# Nanobody mutations at the interface with a DUF1292 protein

The target is a DUF1292 domain-containing protein from Paenibacillaceae, possibly one domain of it: MILLVEILEASMVYSKEDGHVGKVAFAVENHKQPYEIMLFSKKGKEWSYSLNFLNEPGGEEDIEAVEELLEDDDIYDQLIEAAKSKLQKEA

The starting nanobody: EVQLVESGGGLVQPGGSLTLSCAASGSIEDFVYMAWYRQAPGKKRELVAGIISEIYKNYADSVKGRFTISRDNAKNSVYLQMNSLRAEDTAVYYCAVKPPGRRGLHHWGQGTLVTVSS

Folding the sequences together gives this model.
Amino acid sequence: MILLVEILEASMVYSKEDGHVGKVAFAVENHKQPYEIMLFSKKGKEWSYSLNFLNEPGGEEDIEAVEELLEDDDIYDQLIEAAKSKLQKEA
Amino acid sequence: EVQLVESGGGLVQPGGSLTLSCAASGSIEDFVYMAWYRQAPGKKRELVAGIISEIYKNYADSVKGRFTISRDNAKNSVYLQMNSLRAEDTAVYYCAVKPPGRRGLHHWGQGTLVTVSS
């Protein structure tokens, strides 16, 4: 497994209205700033995302580079699974 | 294709308020995430506020407590209420939406200028 990203923090909540909403803060190898990805899925099967810098705004080229990395299923699933692992299951 | 039209920008004094509106040509219920971004001259474009629903919203630290994002699916619109405006809030404000799916670019409006000046 190649560790191009480092998970800094993860969470996920579920609601009937929104479905699954996750957040993952992560660092990318050789990037100067960390990122936050918001992950959305009504049924937990198909996922959409929105990517931003975690703290201070950076260059759009860095966002585009990370979006390109997210085309890799292994990286994308790593972020999704990190968020899903934080979902509290009730009873 | 979705089209977004921002309105509500203008000149306002420090401490004043403005409401920005973004009208969509298609139903905004088809979009998972809607947001306002802003860009001042010579600066990088930054997230101001985003919304999934009334339960889930996020804000840049610089606007927390002053700005409120909302959406009205019946009117196909998203709003940004801006209170306690400061000179540093001067920027072109852009409405953006993210379609469902792993891929897909943000759809952007043309922008509306907000100027906060005495």

Numbering is sequential along each chain, not by an antibody scheme. All structures are computer models, and all binding effects are predicted from them rather than measured.

The site centres on target strands bearing Val21, Met38, Phe40 and Ser48 to Ser50. The binder's CDR1 and CDR2 loops cover the hydrophobic residues, while CDR3 runs past target Ser48 toward an acidic helical region. The binder's framework meets target Asn52 and Pro57 to Glu60.

Each mutant is made from the running best, initially the starting nanobody, and compared with it.

## Around target Phe40

Would you expect V32S in CDR1 and Y56R in CDR2 to help the binder engage the target?

Result: No, they should hinder engagement. Binder Val32 originally rests on target Phe40, and binder Tyr56 on target Val21 and Met38. The mutant cannot be placed reliably, so its contacts are unknown, but more polar side chains plausibly suit this greasy patch poorly.

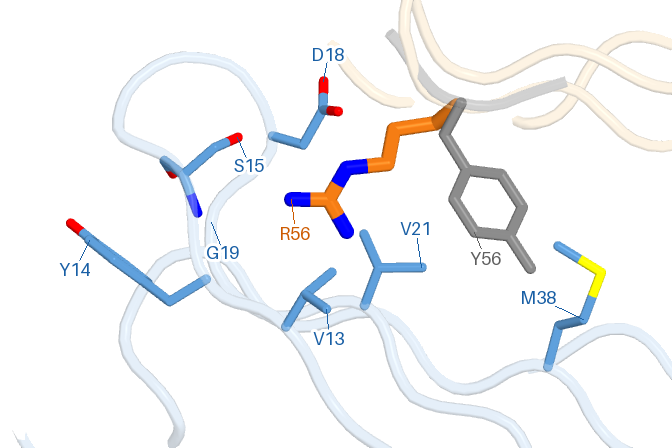
Y56R, overlaid on the earlier pose near target Val21 and Met38, with the old side chain gray, the new orange and target residues blue. In every panel, a dashed line is a polar contact in that particular model; only those that persist from model to model count as bonds in the text.

Had the binder carried I52V in CDR2 and K98L in CDR3, would it hold on more firmly?

Result: Yes, far more firmly by prediction, and this becomes the running best. Val52 keeps isoleucine's contacts with target Asp18, Val21 and Phe40. Where Lys98 only grazes target Tyr49, leucine nestles against Phe40, Ser48 and Tyr49. Added hydrophobic packing is a plausible cause, though neither mutation is tested alone.

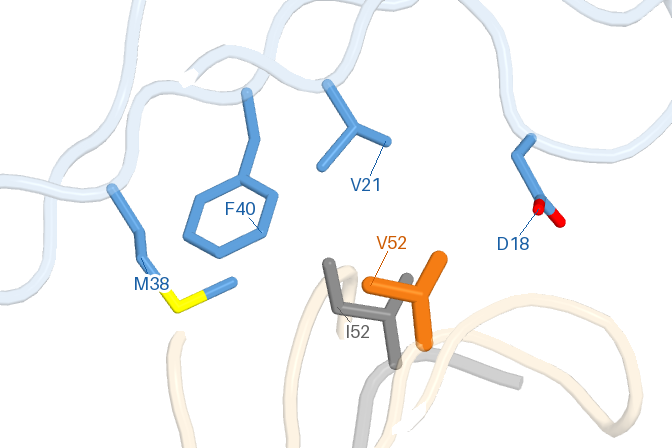
I52V beside target Asp18, Val21, Met38 and Phe40.

What do V32W in CDR1 and P100D in CDR3 do to the interaction?

Result: They are predicted to loosen it greatly. Trp32 still meets target Phe40 and Asp100 stays peripheral, but binder Arg102 loses its backbone hydrogen bond to target Tyr49. Either tryptophan's bulk or the loss of proline's rigidity could displace CDR3.

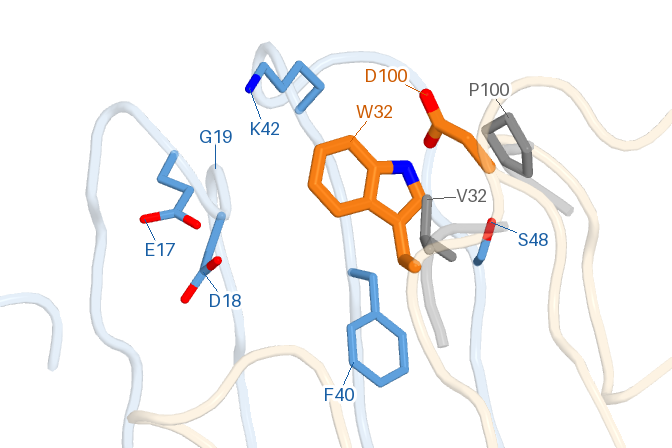
V32W and P100D near target Phe40, Lys42 and Ser48.

## CDR3 along the target strand

Should L105I in CDR3 help engagement?

Result: Yes, it is expected to help, and it joins the running best. Leucine has no steady contact, whereas isoleucine lies against target Ser50, and binder Arg103 gains a salt bridge to target Glu71. Branching nearer the backbone may seat the loop better.

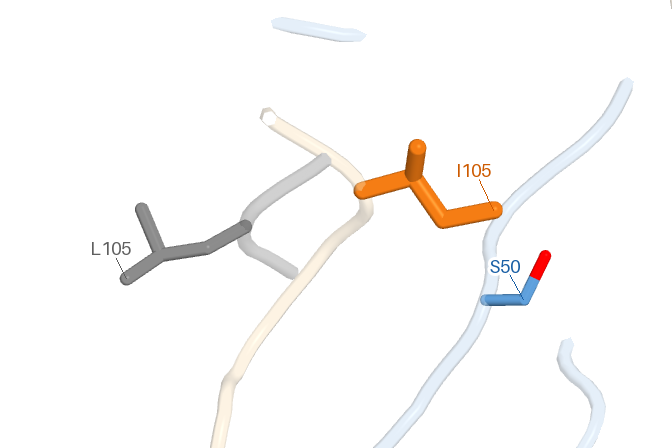
L105I beside target Ser50.

With P100N and R102W in CDR3, would the binder grip more firmly?

Result: No, the predicted grip is about the same. Position 100 still only brushes target Ser48, and Trp102 keeps arginine's backbone hydrogen bonds to target Ser48 and Tyr49. Such bonds need no particular side chain, which may explain the tolerance even though neighbouring binder residues lose polar contacts.

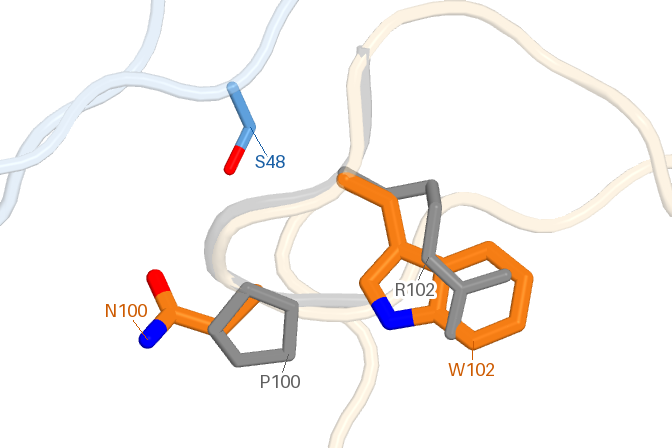
R102W and P100N near target Ser48.

How do R102G and H106S in CDR3 affect the interaction?

Result: It is predicted to hold. Even glycine preserves both backbone bonds at position 102, and Ser106 gives up only a faint touch on target Glu67. Neither original side chain seems essential.

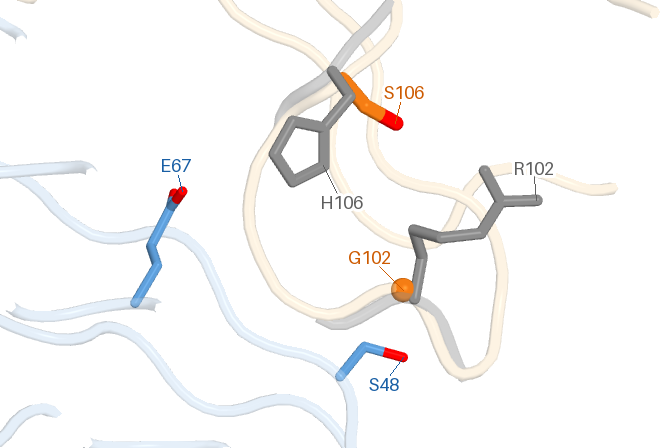
R102G and H106S with target Ser48 and Glu67.

Would you expect L98M in CDR3 to aid engagement?

Result: No, it should hinder it severely. Methionine touches target Phe40, Ser48 and Tyr49 as leucine does, but binder Pro99 and Arg102 lose their backbone bonds to Ser48, with the arginine now bonding to the helical region. Leucine's branched shape may position the loop as flexible methionine cannot.

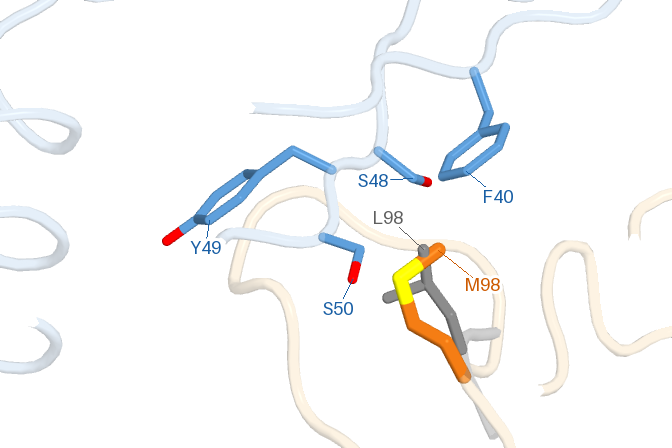
L98M among target Phe40, Ser48, Tyr49 and Ser50.

Would Y33F in CDR1 and L98F in CDR3 give a firmer hold?

Result: No, the computed hold is far weaker. Phe33 retains tyrosine's contacts with target Met38, Phe40 and Ser50. Phe98, however, trades leucine's partners for target Ser50, and binder Arg102 loses its backbone bonds to the strand. The ring may be too large there, although the missing hydroxyl at position 33 could also matter.

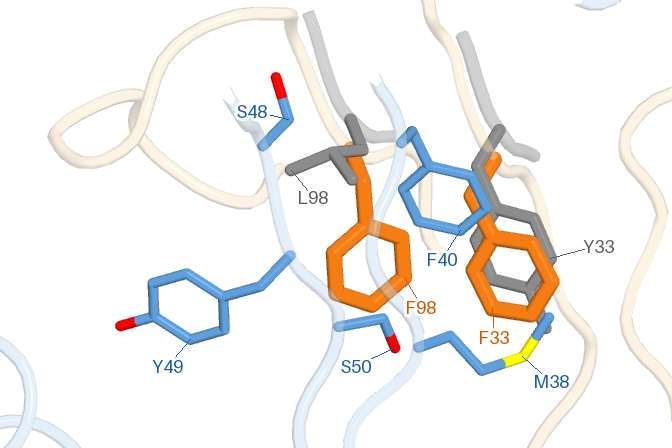
Y33F and L98F near target Met38, Phe40 and Ser50.

## The charged rim and the strand backbone

What do S53K and I55K in CDR2 do to the interaction?

Result: They loosen it in the model. Serine's hydrogen bond to target Asp18 gives way to a backbone bond, and Lys55 replaces packing on Asp18 with another backbone bond and a salt bridge to target Glu17. Meanwhile, binder Arg102 and Gly104 lose backbone pairing with target Tyr49, which may outweigh the favourable charges.

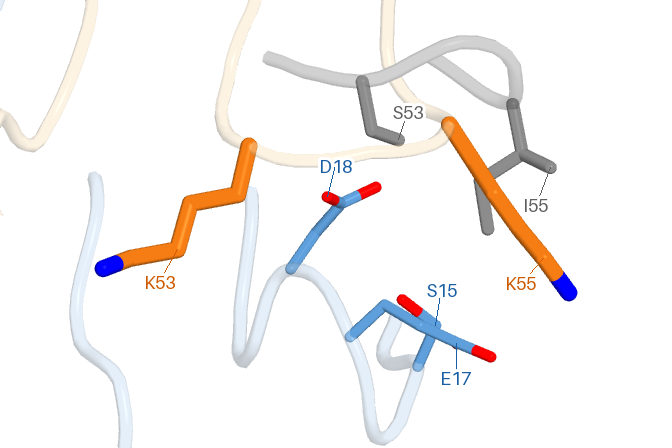
I55K and S53K near target Ser15, Glu17 and Asp18.

Are N58E in CDR2 and G104Y in CDR3 likely to help engagement?

Result: No, they should hinder it. Glu58 stays against target Met38 and pairs with target Lys23, but sits near the like charge of target Glu36. Tyr104 exchanges glycine's backbone bond for packing against target Tyr49 and Glu67, while binder Pro99 and Gly101 lose their bonds to target Ser48. Repulsion, loop distortion or both could be responsible.

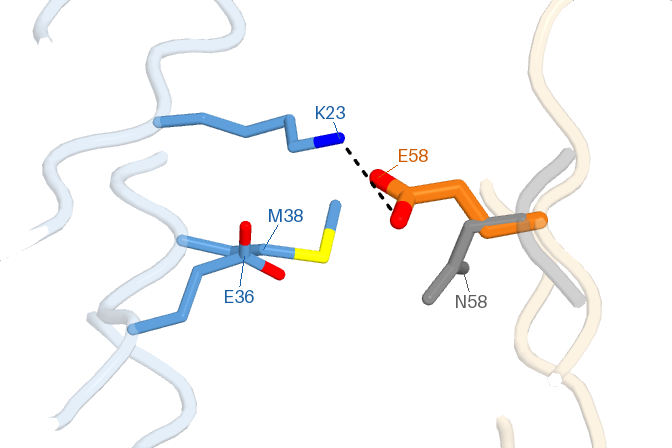
N58E beside target Lys23, Glu36 and Met38.

Had CDR3 carried G101V, would the binder hold on more firmly?

Result: No, far less firmly, according to the prediction. Glycine's backbone bond to target Ser48 disappears, as do those from binder Pro99 and Arg102, and valine merely skims the strand. This turn probably needs glycine's small size or backbone freedom.

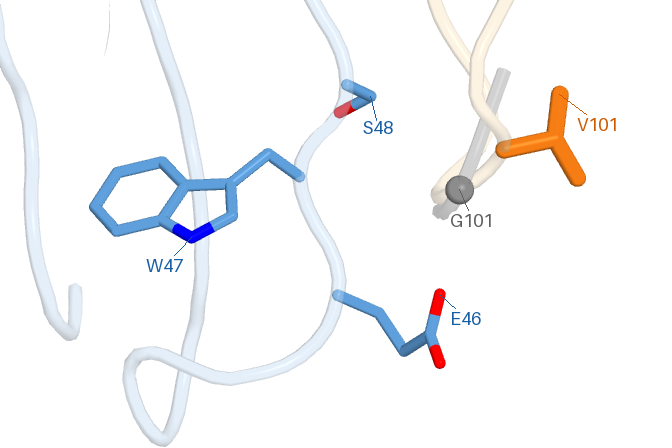
G101V near target Glu46, Trp47 and Ser48.

What happens to the interaction with L98S and R102Y in CDR3?

Result: It is expected to loosen sharply. Ser98 hydrogen-bonds to the backbone of target Tyr49 but gives up leucine's packing, and Tyr102 lacks arginine's backbone bonds. Lost hydrophobic bulk is a reasonable suspect, though the two effects are not separated.

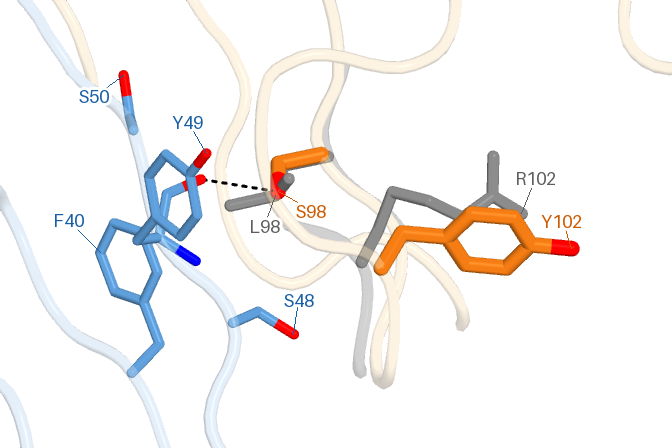
L98S and R102Y with target Phe40, Ser48 and Tyr49.

## CDR2 and its neighbouring loops

Would you expect K57T in CDR2 to help engagement?

Result: No, it should hinder it. Neither residue contacts the target steadily. Binder Ile55 loses its packing against target Asp18, but the contacts offer no clear explanation.

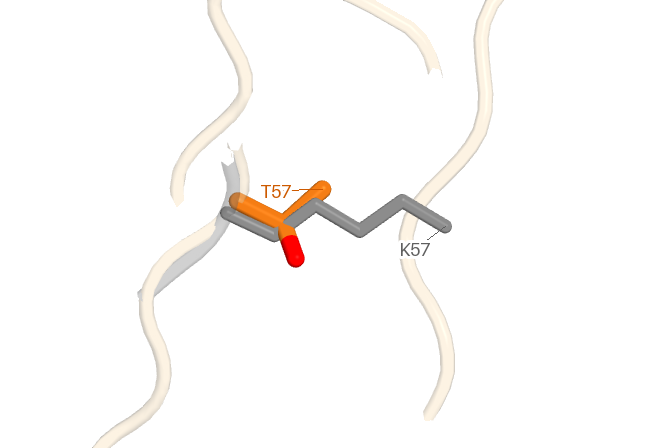
K57T, with no target residue close enough to draw.

Would I55S in CDR2 and P99E in CDR3 make the hold firmer?

Result: No, the modelled hold is much as before. Ser55 gives up most of isoleucine's contact with target Asp18, suggesting that this packing is dispensable. Glu99 keeps proline's backbone bond to target Ser48.

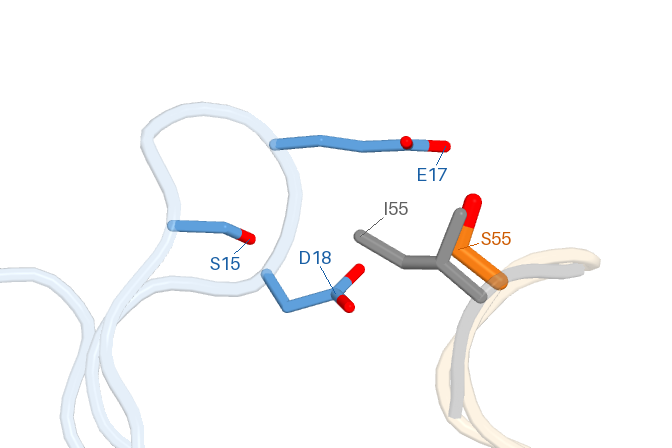
I55S near target Ser15, Glu17 and Asp18.

What do V32P in CDR1 and I55V in CDR2 do to the interaction?

Result: They are predicted to loosen it. Pro32 still lies against target Phe40, while the shorter Val55 scarcely reaches target Asp18. Backbone pairing with target Tyr49 moves from binder Arg102 and Gly104 to Arg103, perhaps a poorer alignment.

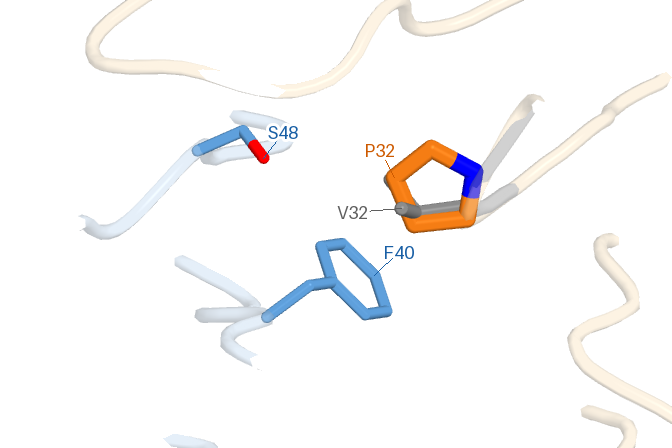
V32P near target Phe40 and Ser48.

Should V52M in CDR2 and G101Q in CDR3 help the binder engage?

Result: No, they are expected to hinder it greatly. Met52 keeps valine's partners, and Gln101 retains the bond to target Ser48 while adding one to target Glu46. Losses elsewhere include binder Arg103's salt bridge to target Glu71. The longer side chains may strain the fit, but the contacts hardly explain so large a drop.

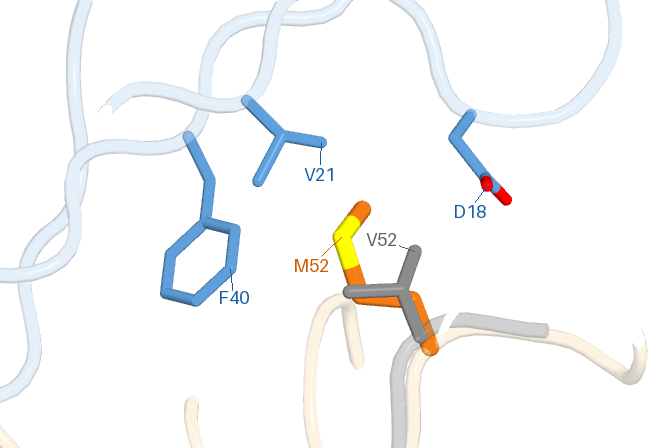
V52M beside target Asp18, Val21 and Phe40.

With I55S in CDR2 and R102D in CDR3, would the binder hold on more firmly?

Result: Yes, the predicted hold is firmer, and both enter the running best. Ser55 again only grazes target Glu17 and Asp18. Asp102 keeps the backbone bond to target Tyr49 but not Ser48, and binder Arg103 loses its bonds to target Leu70 and Glu71. These losses do not explain the gain. The earlier neutral pair containing I55S hints at a role for aspartate without isolating it.

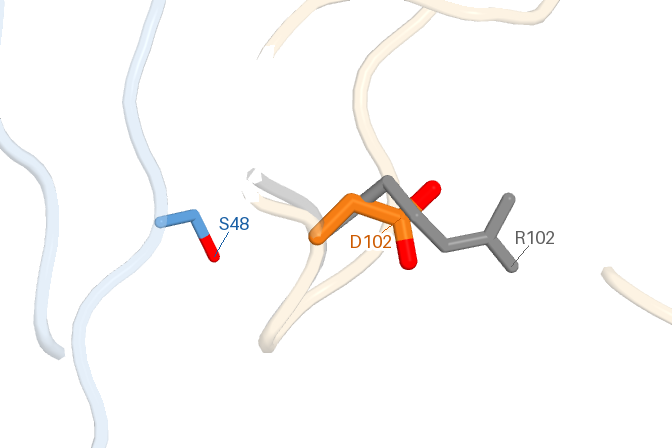
R102D near target Ser48.

What does Y56F in CDR2 do to the interaction?

Result: Nothing notable is predicted. Both rings cover target Val13, Val21 and Met38, so the hydroxyl appears unnecessary on this hydrophobic surface.

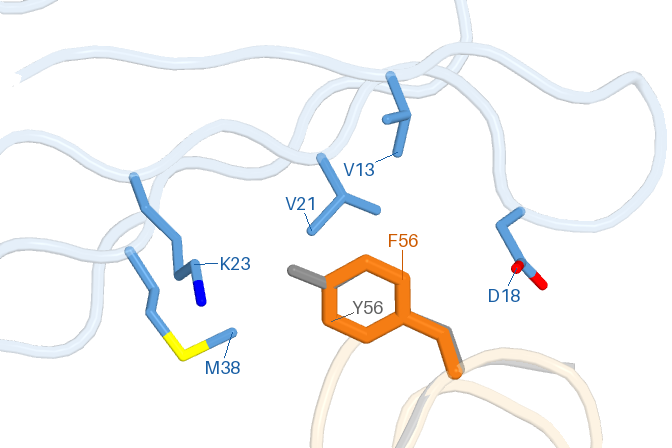
Y56F against target Val13, Val21 and Met38.

Would you expect Y33F and M34P in CDR1 to help engagement?

Result: No, they should hinder it badly. Phe33 keeps tyrosine's packing partners, and position 34 has no steady target contact before or after. Proline may disrupt the nanobody's own backbone, but Y33F appears in both this and an earlier much weaker pair, so it cannot be cleared.

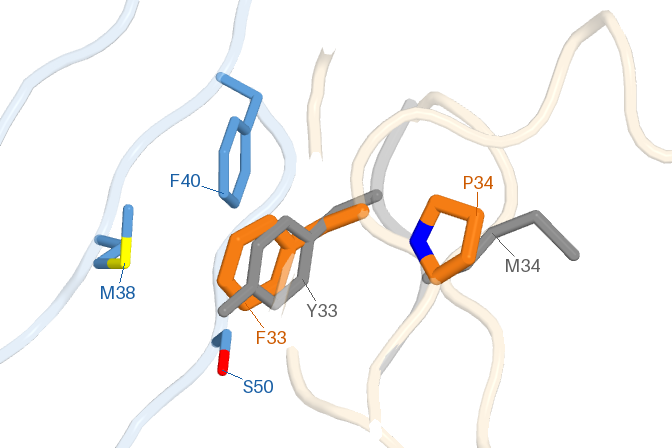
Y33F and M34P near target Met38, Phe40 and Ser50.

## The whole interface

The overall best carries I52V, I55S, K98L, R102D and L105I, and is predicted to bind far better than the start, with a confidently modelled interface.

Its sequence: EVQLVESGGGLVQPGGSLTLSCAASGSIEDFVYMAWYRQAPGKKRELVAGIVSESYKNYADSVKGRFTISRDNAKNSVYLQMNSLRAEDTAVYYCAVLPPGDRGIHHWGQGTLVTVSS

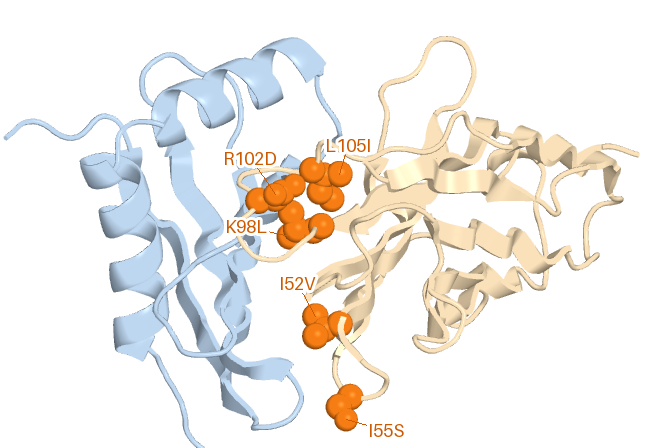
The final complex, with the target pale blue, the binder pale orange and side chains that differ from the start as orange spheres.

The predictions favour hydrophobic cover for target Val13, Val21, Met38 and Phe40. On the binder, that means leucine at 98, compact valines at 32 and 52, tyrosine at 33, and tyrosine or phenylalanine at 56. The evidence at 32, 33 and 52 comes only from paired mutations.

They also favour a CDR3 whose backbone bonds to target Ser48 and Tyr49, with glycine at 101, probably glycine at 104, and isoleucine at 105. Binder position 102 accepts varied side chains, with aspartate faring best alongside Ser55. At the rim, binder Ser53, Arg103 and Arg45 pair with target Asp18, Asp73 and Glu60, respectively.

The models argue against replacing binder Leu98, enlarging those CDR3 glycines, or gaining salt bridges at the expense of backbone pairing. They also advise care with residues such as binder Lys57, which can matter without steadily touching the target.